Target, a HicB family antitoxin of a type II toxin-antitoxin system from unclassified Castellaniella: MSNVLEYKGYLGTVEFSVEDNCLCGKVEFINDLILFEGTSIKEIQQAFRDAIDHYLQSCAARQVPPEHPFKGSFNVRVGRDLHQKAAYEARRRGVALNELIIQALKNEMRASG

Starting nanobody, numbered sequentially along its chain: EVQLVESGGGLVQPGGSLRLSCAASGFISSRQIDAWFRQAPGKEREGVSGIRVSGGIKYYADSVKGRFTISSDNAKNTVYLQMNSLRPEDTAVYYCARLVMVPRSLSIHGDDHYWGKGTLVTVSS

Backbone model:
Amino acid sequence: MSNVLEYKGYLGTVEFSVEDNCLCGKVEFINDLILFEGTSIKEIQQAFRDAIDHYLQSCAARQVPPEHPFKGSFNVRVGRDLHQKAAYEARRRGVALNELIIQALKNEMRASG
Amino acid sequence: EVQLVESGGGLVQPGGSLRLSCAASGFISSRQIDAWFRQAPGKEREGVSGIRVSGGIKYYADSVKGRFTISSDNAKNTVYLQMNSLRPEDTAVYYCARLVMVPRSLSIHGDDHYWGKGTLVTVSS
């Protein structure tokens, strides 16, 4: 992603809009909808930081833990056949199924570059 | 005062389609964002899609990209969510909302937002 901002572990993307006359941004990889905008690079960078700070302050005031992206877990459906093959391979290697999957993901992420 | 009324929810089989509508009375401003959220039982409400009224920029959650399409008819003050290729995981109460940017940012926990009462979508065989 060519227009990615980072602040306090949160990621934001930015899109330019002629019609809205703005740089228009969204915080990514969380379920909450957090948007920000600016008319210059400096403005949108500051708006992003302000949006995250405001979000964190709102969570604290409401005594709700803030959502963070990339919690380290997610659900997939792999189908019966692949599930069986993976479980057998994990047992053959003497590792948990979870560990087999982690290693497979690491290998794929290296191959993708 | 803005009032939002959702319609179009119902029971549908996996792979099916539904179109949700949100009819609004009143206007906030050209800076408003019309959005859809959903809340499944036992889960927190999550953003599904949004559309900027003035320029039409659209936002989608990763889980619905390619399957859901947001659109608006400003003349009818109505926002739509076309939901295709529905999955059991899409089962939720869907809420429409009108959200206001405060000056340069928006969060759903702001005080100037308007929410509908929701429409239930059930995806089940």

Nothing here is measured in a lab: every structure and every effect of an edit is a computational prediction.

## Trial 1: S105->Y and G110->D

In the binder's CDR3, S105 rests against target F36 and A51, while G110 has no lasting contact. The variant with S105->Y and G110->D is predicted to bind more avidly than the starting design and becomes the running best. Y105 keeps both neighbors and extends to target D50 and H54, and D110 hydrogen bonds to that same histidine. Either edit could help by engaging more of the target's helix.

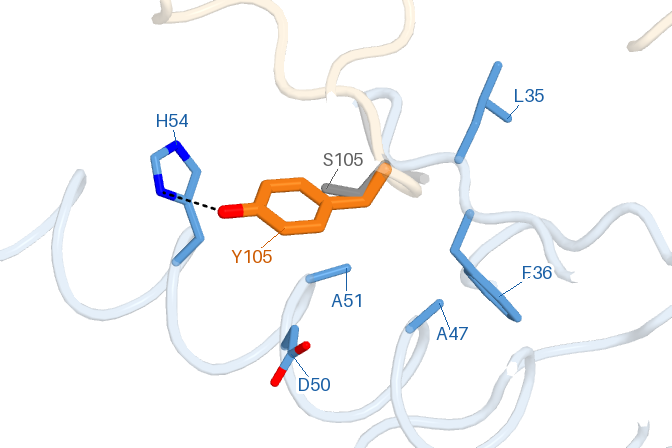
S105->Y, with the old side chain in gray, the new one in orange, and target residues including F36, D50, A51 and H54 in blue. Only one of the repeated predictions is pictured each time, with dashes for its possible hydrogen bonds; some don't hold up in repeat predictions, and the text doesn't count them.

## Trial 2: L106->I and I108->F

In CDR3, L106 meets target L35 through both backbone and side chain, and I108 grazes target D32 and L33. Introducing L106->I and I108->F leaves predicted affinity about unchanged, and neither is kept. I106 retains the backbone hydrogen bond but loses the packing, while F108 still only skims the surface, so its added bulk appears unused.

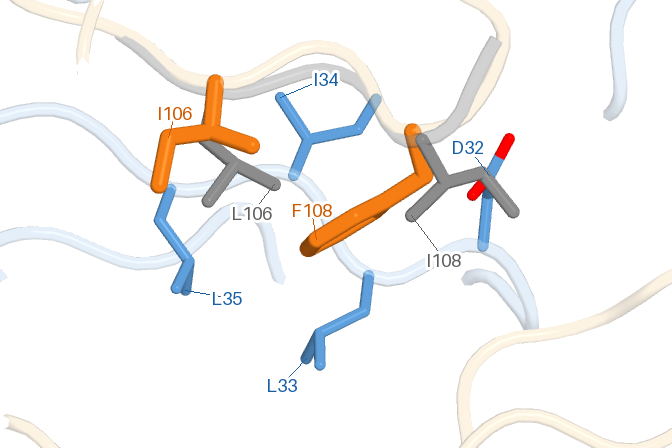
L106->I and I108->F beside target D32, L33, I34 and L35.

## Trial 3: G55->T and Y59->H

In CDR2, G55 has no stable partner, and Y59 lies against target K26 and L35. With G55->T and Y59->H, computed binding comes out weaker than for the running best, so both are dropped. The variant cannot be placed reliably on the target, leaving no contacts to explain the loss.

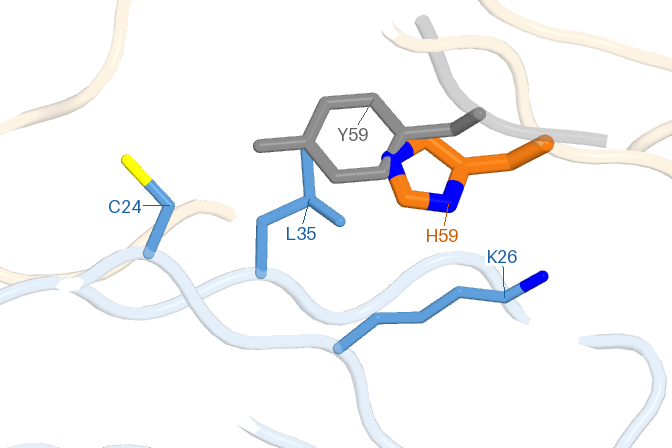
Y59->H near target C24, K26 and L35.

## Trial 4: G55->Y and H109->W

Binder G55 makes no steady contact, whereas H109 in CDR3 hydrogen bonds to target D32 and R62 and leans on the latter. Modeling suggests that with G55->Y and H109->W the binder loses affinity, and the running best stands. The binding geometry is uncertain. Either large ring might be hard to accommodate, but that is conjecture.

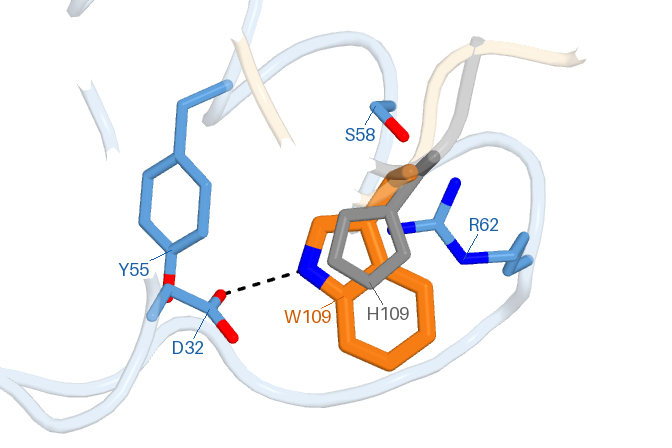
H109->W among target D32, Y55, S58 and R62.

## Trial 5: R104->S and S107->Y

In CDR3, R104 forms a backbone hydrogen bond with target E37 and a salt bridge with target E43, while S107 brushes target L33 and H54. The variant with R104->S and S107->Y is expected to bind more avidly than the running best, and both edits carry forward.

Y107 nestles among target D32, I34, H54, Y55 and S58 and hydrogen bonds to target D32 and R62. Binder I108 gains a backbone bond to target L33, though binder H109 loses its bond to target R62. S104 keeps only the backbone link. Tyrosine plausibly suits this partly polar hollow, offering a ring to fill it and a hydroxyl for its charged rim, but the serine may also contribute.

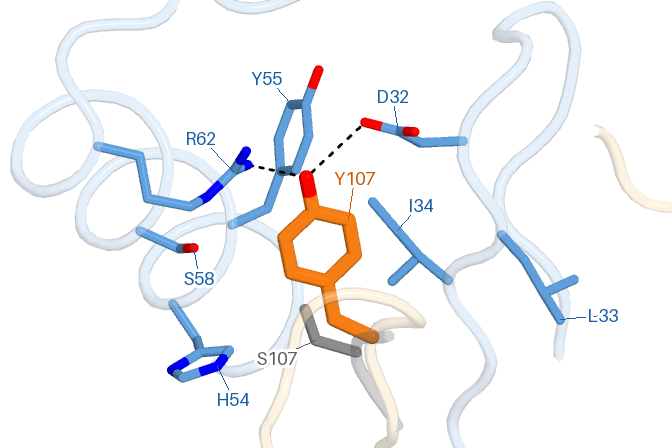
S107->Y with target D32, I34, H54, Y55, S58 and R62.

## Trial 6: Y59->V and D110->S

Binder Y59 contacts target K26 and L35, and binder D110 sits against target H54 and hydrogen bonds to it. Introducing Y59->V and D110->S sharply lowers predicted affinity, and the pair is discarded. No dependable complex emerges. Shortening both side chains may weaken two separate footholds, in unknown proportions.

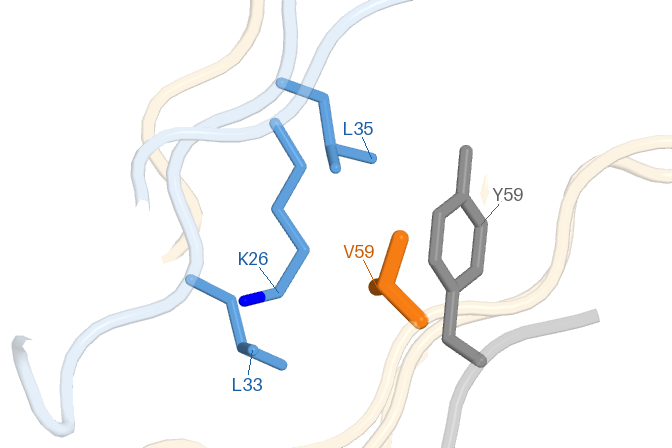
Y59->V beside target K26, L33 and L35.

## Trial 7: S104->R and H113->F

In CDR3, S104 bonds to the backbone of target E37, and H113 has no regular partner. With S104->R and H113->F, modeled binding is weaker than for the running best, which stays. R104 recovers its salt bridge to target E43, but binder I108 loses its backbone bond to target L33, and F113 stays unengaged. Arginine may disturb how the loop lies along the target strand, although an indirect effect of F113 is possible.

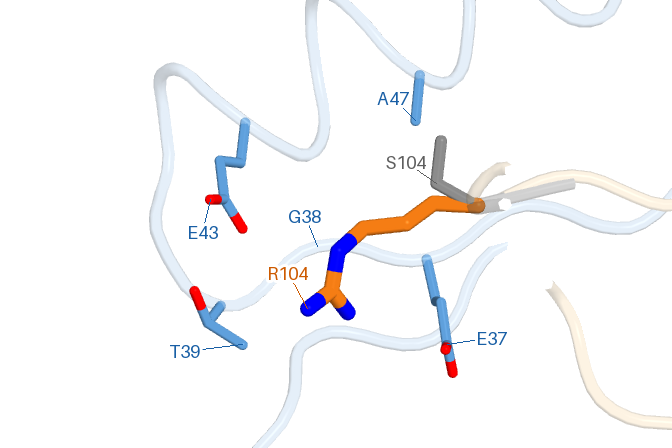
S104->R near target E37, E43 and A47.

## Trial 8: V53->R and H109->E

V53 in CDR2 just reaches target D20, while binder H109 hydrogen bonds to target D32 and rests on target R62. Modeling suggests that the binder retains its affinity with V53->R and H109->E, and neither is adopted. R53 finds no partner. E109 still touches target R62 but brings a like charge near target D32, and binder Y105 gains a hydrogen bond to target H54. These effects may cancel, or histidine at 109 may matter little.

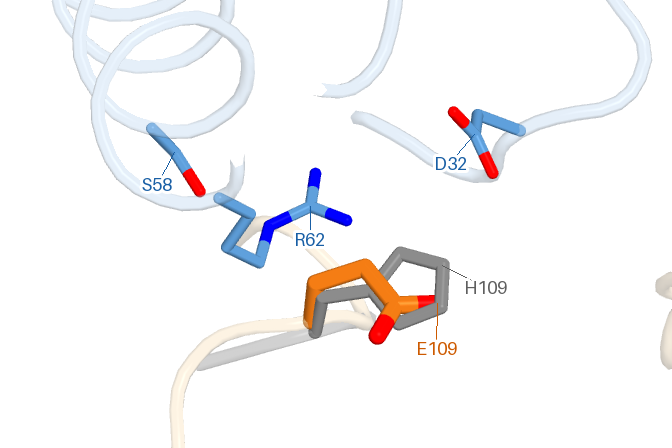
H109->E with target D32, S58 and R62.

## Trial 9: M101->F

M101 in CDR3 touches only target E37. The M101->F variant is predicted to bind more avidly than the running best and replaces it. F101 spans target L35, F36 and E37. Elsewhere, binder Y105 gains a hydrogen bond to target H54, and binder Y59 leaves target K26. The gain belongs to this single edit, probably because a flat, rigid ring covers the strand better than flexible methionine.

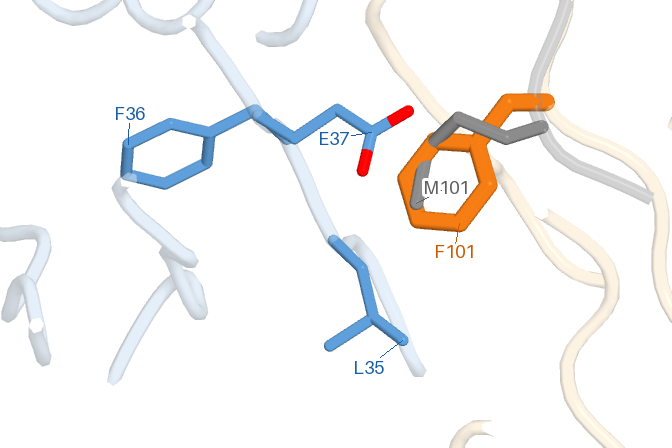
M101->F alongside target L35, F36 and E37.

## Trial 10: S104->K and L106->D

Binder S104 and L106 pair with the backbone of target E37 and L35 respectively, and the two leucines also pack together. Introducing S104->K and L106->D greatly lowers computed affinity, so neither is kept. Both backbone bonds survive, K104 forms a salt bridge with target E43, and the framework picks up contacts with target N31 and L33. However, the leucine packing disappears, as does the bond from binder H109 to target D32. A carboxylate beside hydrophobic target L35 is a likely cost, and a long side chain at 104 may add to it.

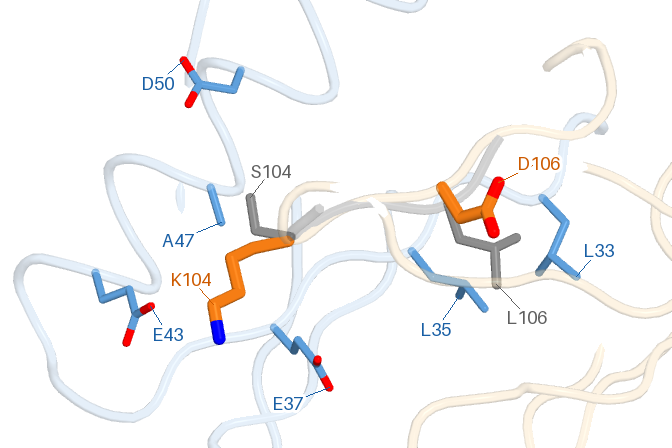
S104->K and L106->D near target L33, L35, E37 and E43.

## Trial 11: R31->G and D110->V

R31 in CDR1 forms a salt bridge with target E37, and binder D110 hydrogen bonds to target H54. With R31->G and D110->V, predicted binding comes out far weaker than for the running best, and both are rejected. The variant has no trustworthy placement. Neither new residue can supply the old side-chain bond, so either could be responsible.

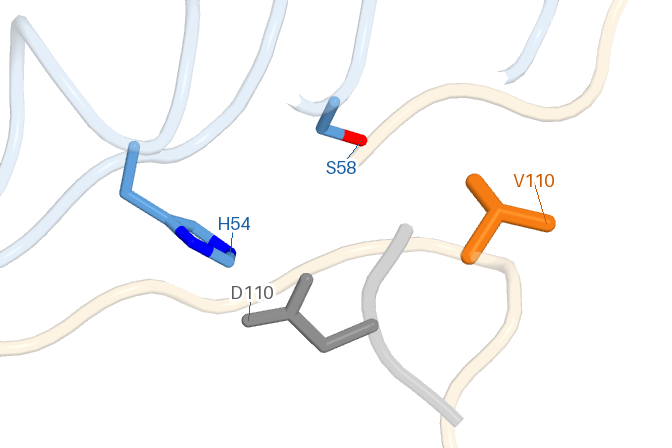
D110->V near target H54 and S58, with the variant laid onto the earlier design's pose.

## Trial 12: G56->F and Y59->L

In CDR2, G56 grazes target D20, and Y59 lies on target L35. Modeling suggests that affinity holds with G56->F and Y59->L, and the running best is unchanged. F56 reaches target E19, L59 has no lasting contact, and binder R52 slips off target C24. Tyrosine at 59 thus seems replaceable, unless the new ring compensates for it.

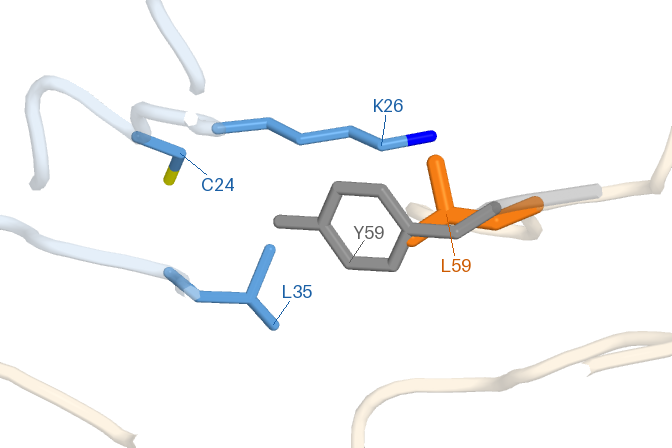
Y59->L beside target C24, K26 and L35.

## Trial 13: G55->D and D110->L

The backbone of binder G55 now hydrogen bonds to target D20, while binder D110 engages target H54. The variant with G55->D and D110->L is expected to bind far less avidly than the running best and is set aside. Its pose is unresolved. On chemical grounds, D55 could repel target E19 and D20, and a leucine side chain cannot hydrogen bond to the histidine.

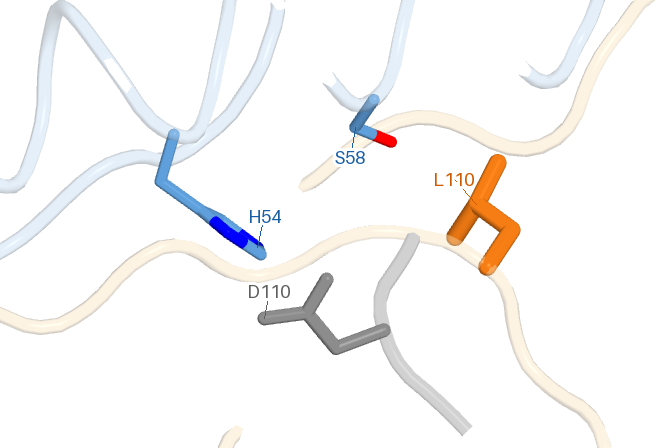
D110->L near target H54 and S58, with the variant superimposed on the earlier design's pose.

## Trial 14: S104->G

Binder S104 contacts the target only through its backbone bond with E37. Introducing S104->G lowers predicted affinity steeply, so serine stays. The bond persists, and contacts even appear with target K26, N31 and L33, so the contacts do not explain the drop. Glycine may make the loop more flexible and costlier to hold in its bound shape.

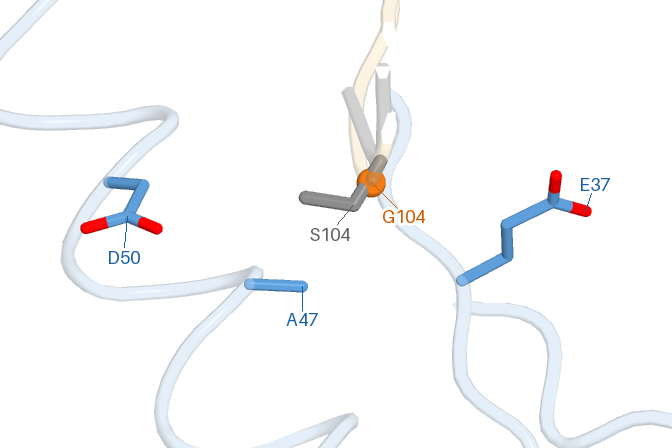
S104->G with target E37, A47 and D50.

## Trial 15: S104->H and Y107->R

Binder S104 pairs with target E37, and binder Y107 fills the hollow between target I34 and the helix. With S104->H and Y107->R, computed binding is weaker than for the running best, and neither carries forward. H104 keeps the backbone bond and adds contacts with target E43 and A47, but R107 touches only target H54, and binder I108 loses its backbone bond to target L33. Losing the tyrosine's broad fit is the likeliest cause, though H104 may share in it.

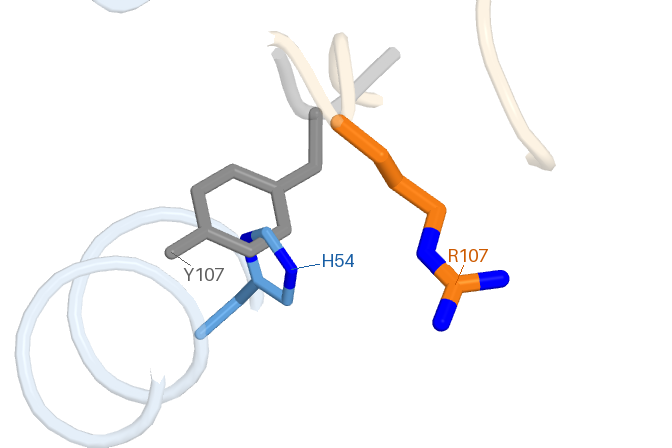
Y107->R beside target H54, with the old binder laid onto the new pose.

## Trial 16: I108->F and H109->G

Binder I108 meets target L33 through packing and a backbone bond, while binder H109 contacts target D32 and R62. Modeling suggests that the binder gains affinity with I108->F and H109->G, and this becomes the running best.

F108 keeps the old contacts and adds target L35. G109 has no steady partner, and binder Y107 loses its hydrogen bond to target D32, but framework E44 forms a salt bridge with target R62 and framework D62 bonds to target N31. Since I108->F brings no gain as part of trial 2, any benefit from the ring may depend on its neighbors, such as L106, Y107 or the pliable G109.

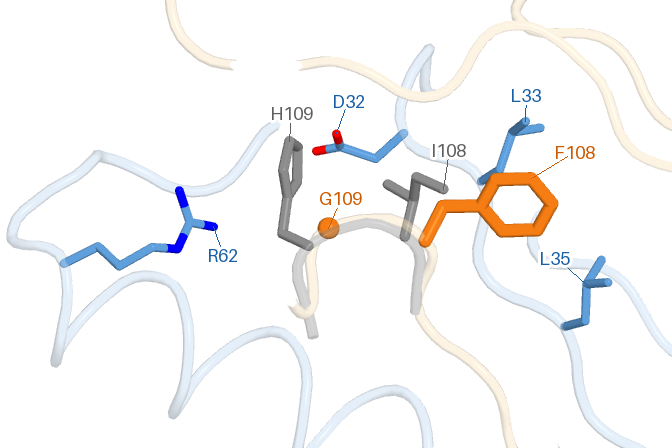
I108->F and I108's neighbor edit H109->G, with target D32, L33, L35 and R62.

## Trial 17: R52->L and Y105->L

R52 in CDR2 touches target D20 and C24 and forms a salt bridge with target E37. Binder Y105 covers target F36, D50, A51 and H54. The variant with R52->L and Y105->L is predicted to bind much less avidly than the running best and is dropped. No reliable arrangement is found. The lost charge, the lost aromatic ring or both could account for this.

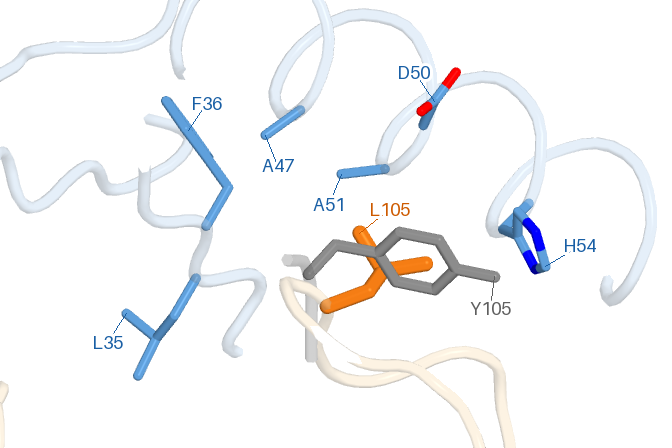
Y105->L among target F36, D50, A51 and H54.

## Trial 18: G55->S and I57->R

In CDR2, G55 bonds through its backbone to target D20, and I57 rests on target E15 and C24. Introducing G55->S and I57->R keeps modeled affinity about level, and neither is retained. S55 touches target E19 and bonds to target D20. Binder R57 and R52 form salt bridges with target E15 and D20 respectively, but both leave target C24. The new ion pairs may merely offset the lost packing.

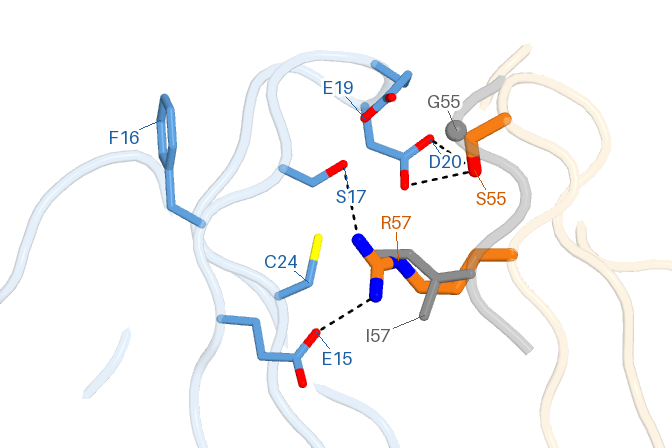
I57->R and G55->S near target E15, E19, D20 and C24.

## Trial 19: R52->L and D110->G

Binder R52 contacts target D20, C24 and E37, and binder D110 holds target H54. With R52->L and D110->G, predicted binding comes out far weaker than for the running best, so both are discarded. The complex is too uncertain to read. Both edits remove polar interactions, and neither is tested alone, so their costs cannot be separated.

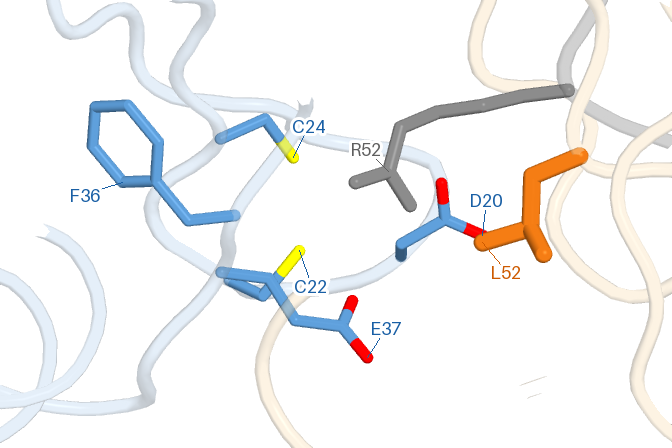
R52->L with target D20, C24, F36 and E37.

## The resulting design and what the target wants

The overall best is the design from trial 16, predicted to bind far more strongly than the start, with a confidently modeled interface. It carries M101->F, R104->S, S105->Y, S107->Y, I108->F, H109->G and G110->D.

Final sequence: EVQLVESGGGLVQPGGSLRLSCAASGFISSRQIDAWFRQAPGKEREGVSGIRVSGGIKYYADSVKGRFTISSDNAKNTVYLQMNSLRPEDTAVYYCARLVFVPSYLYFGDDDHYWGKGTLVTVSS

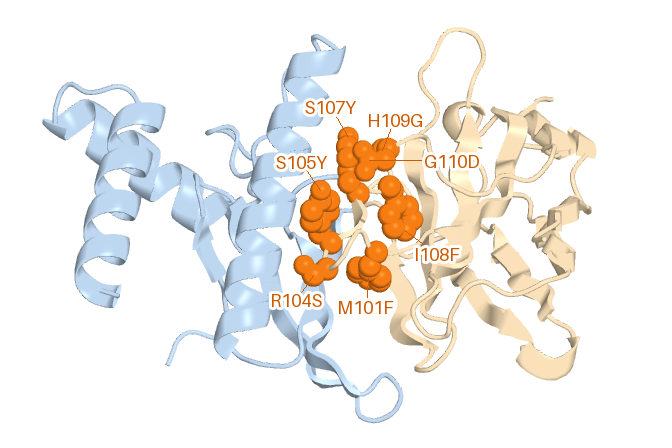
The whole final complex, with the target in pale blue, the binder in pale orange, and side chains that differ from the start as orange spheres.

The predictions favor a CDR3 that runs along target residues L33 to E37, held by backbone bonds from binder positions 104, 106 and 108 and surrounded by aromatic side chains. Binder F101 and F108 cover that stretch, while Y105 and Y107 reach the target helix with both ring and hydroxyl. Of these rings, only F101 has its benefit shown in isolation. Serine fares best at binder position 104, and an aliphatic side chain suits 106.

The favored designs also keep polar anchors: binder R31 and R52 against target E37, and binder D110 against target H54. Every variant replacing one of them is predicted to bind far more weakly, although each carries a second edit. Binder positions 53, 55, 56, 57, 59 and 109 tolerate at least some substitutions.

The predictions argue against glycine at 104 and, less directly, against aspartate at 106, arginine at 107 and residues larger than serine at 55. They give no reason to chase the target's outlying acidic residues, since no variant that gains a salt bridge to target E43, E15 or D20 comes out ahead.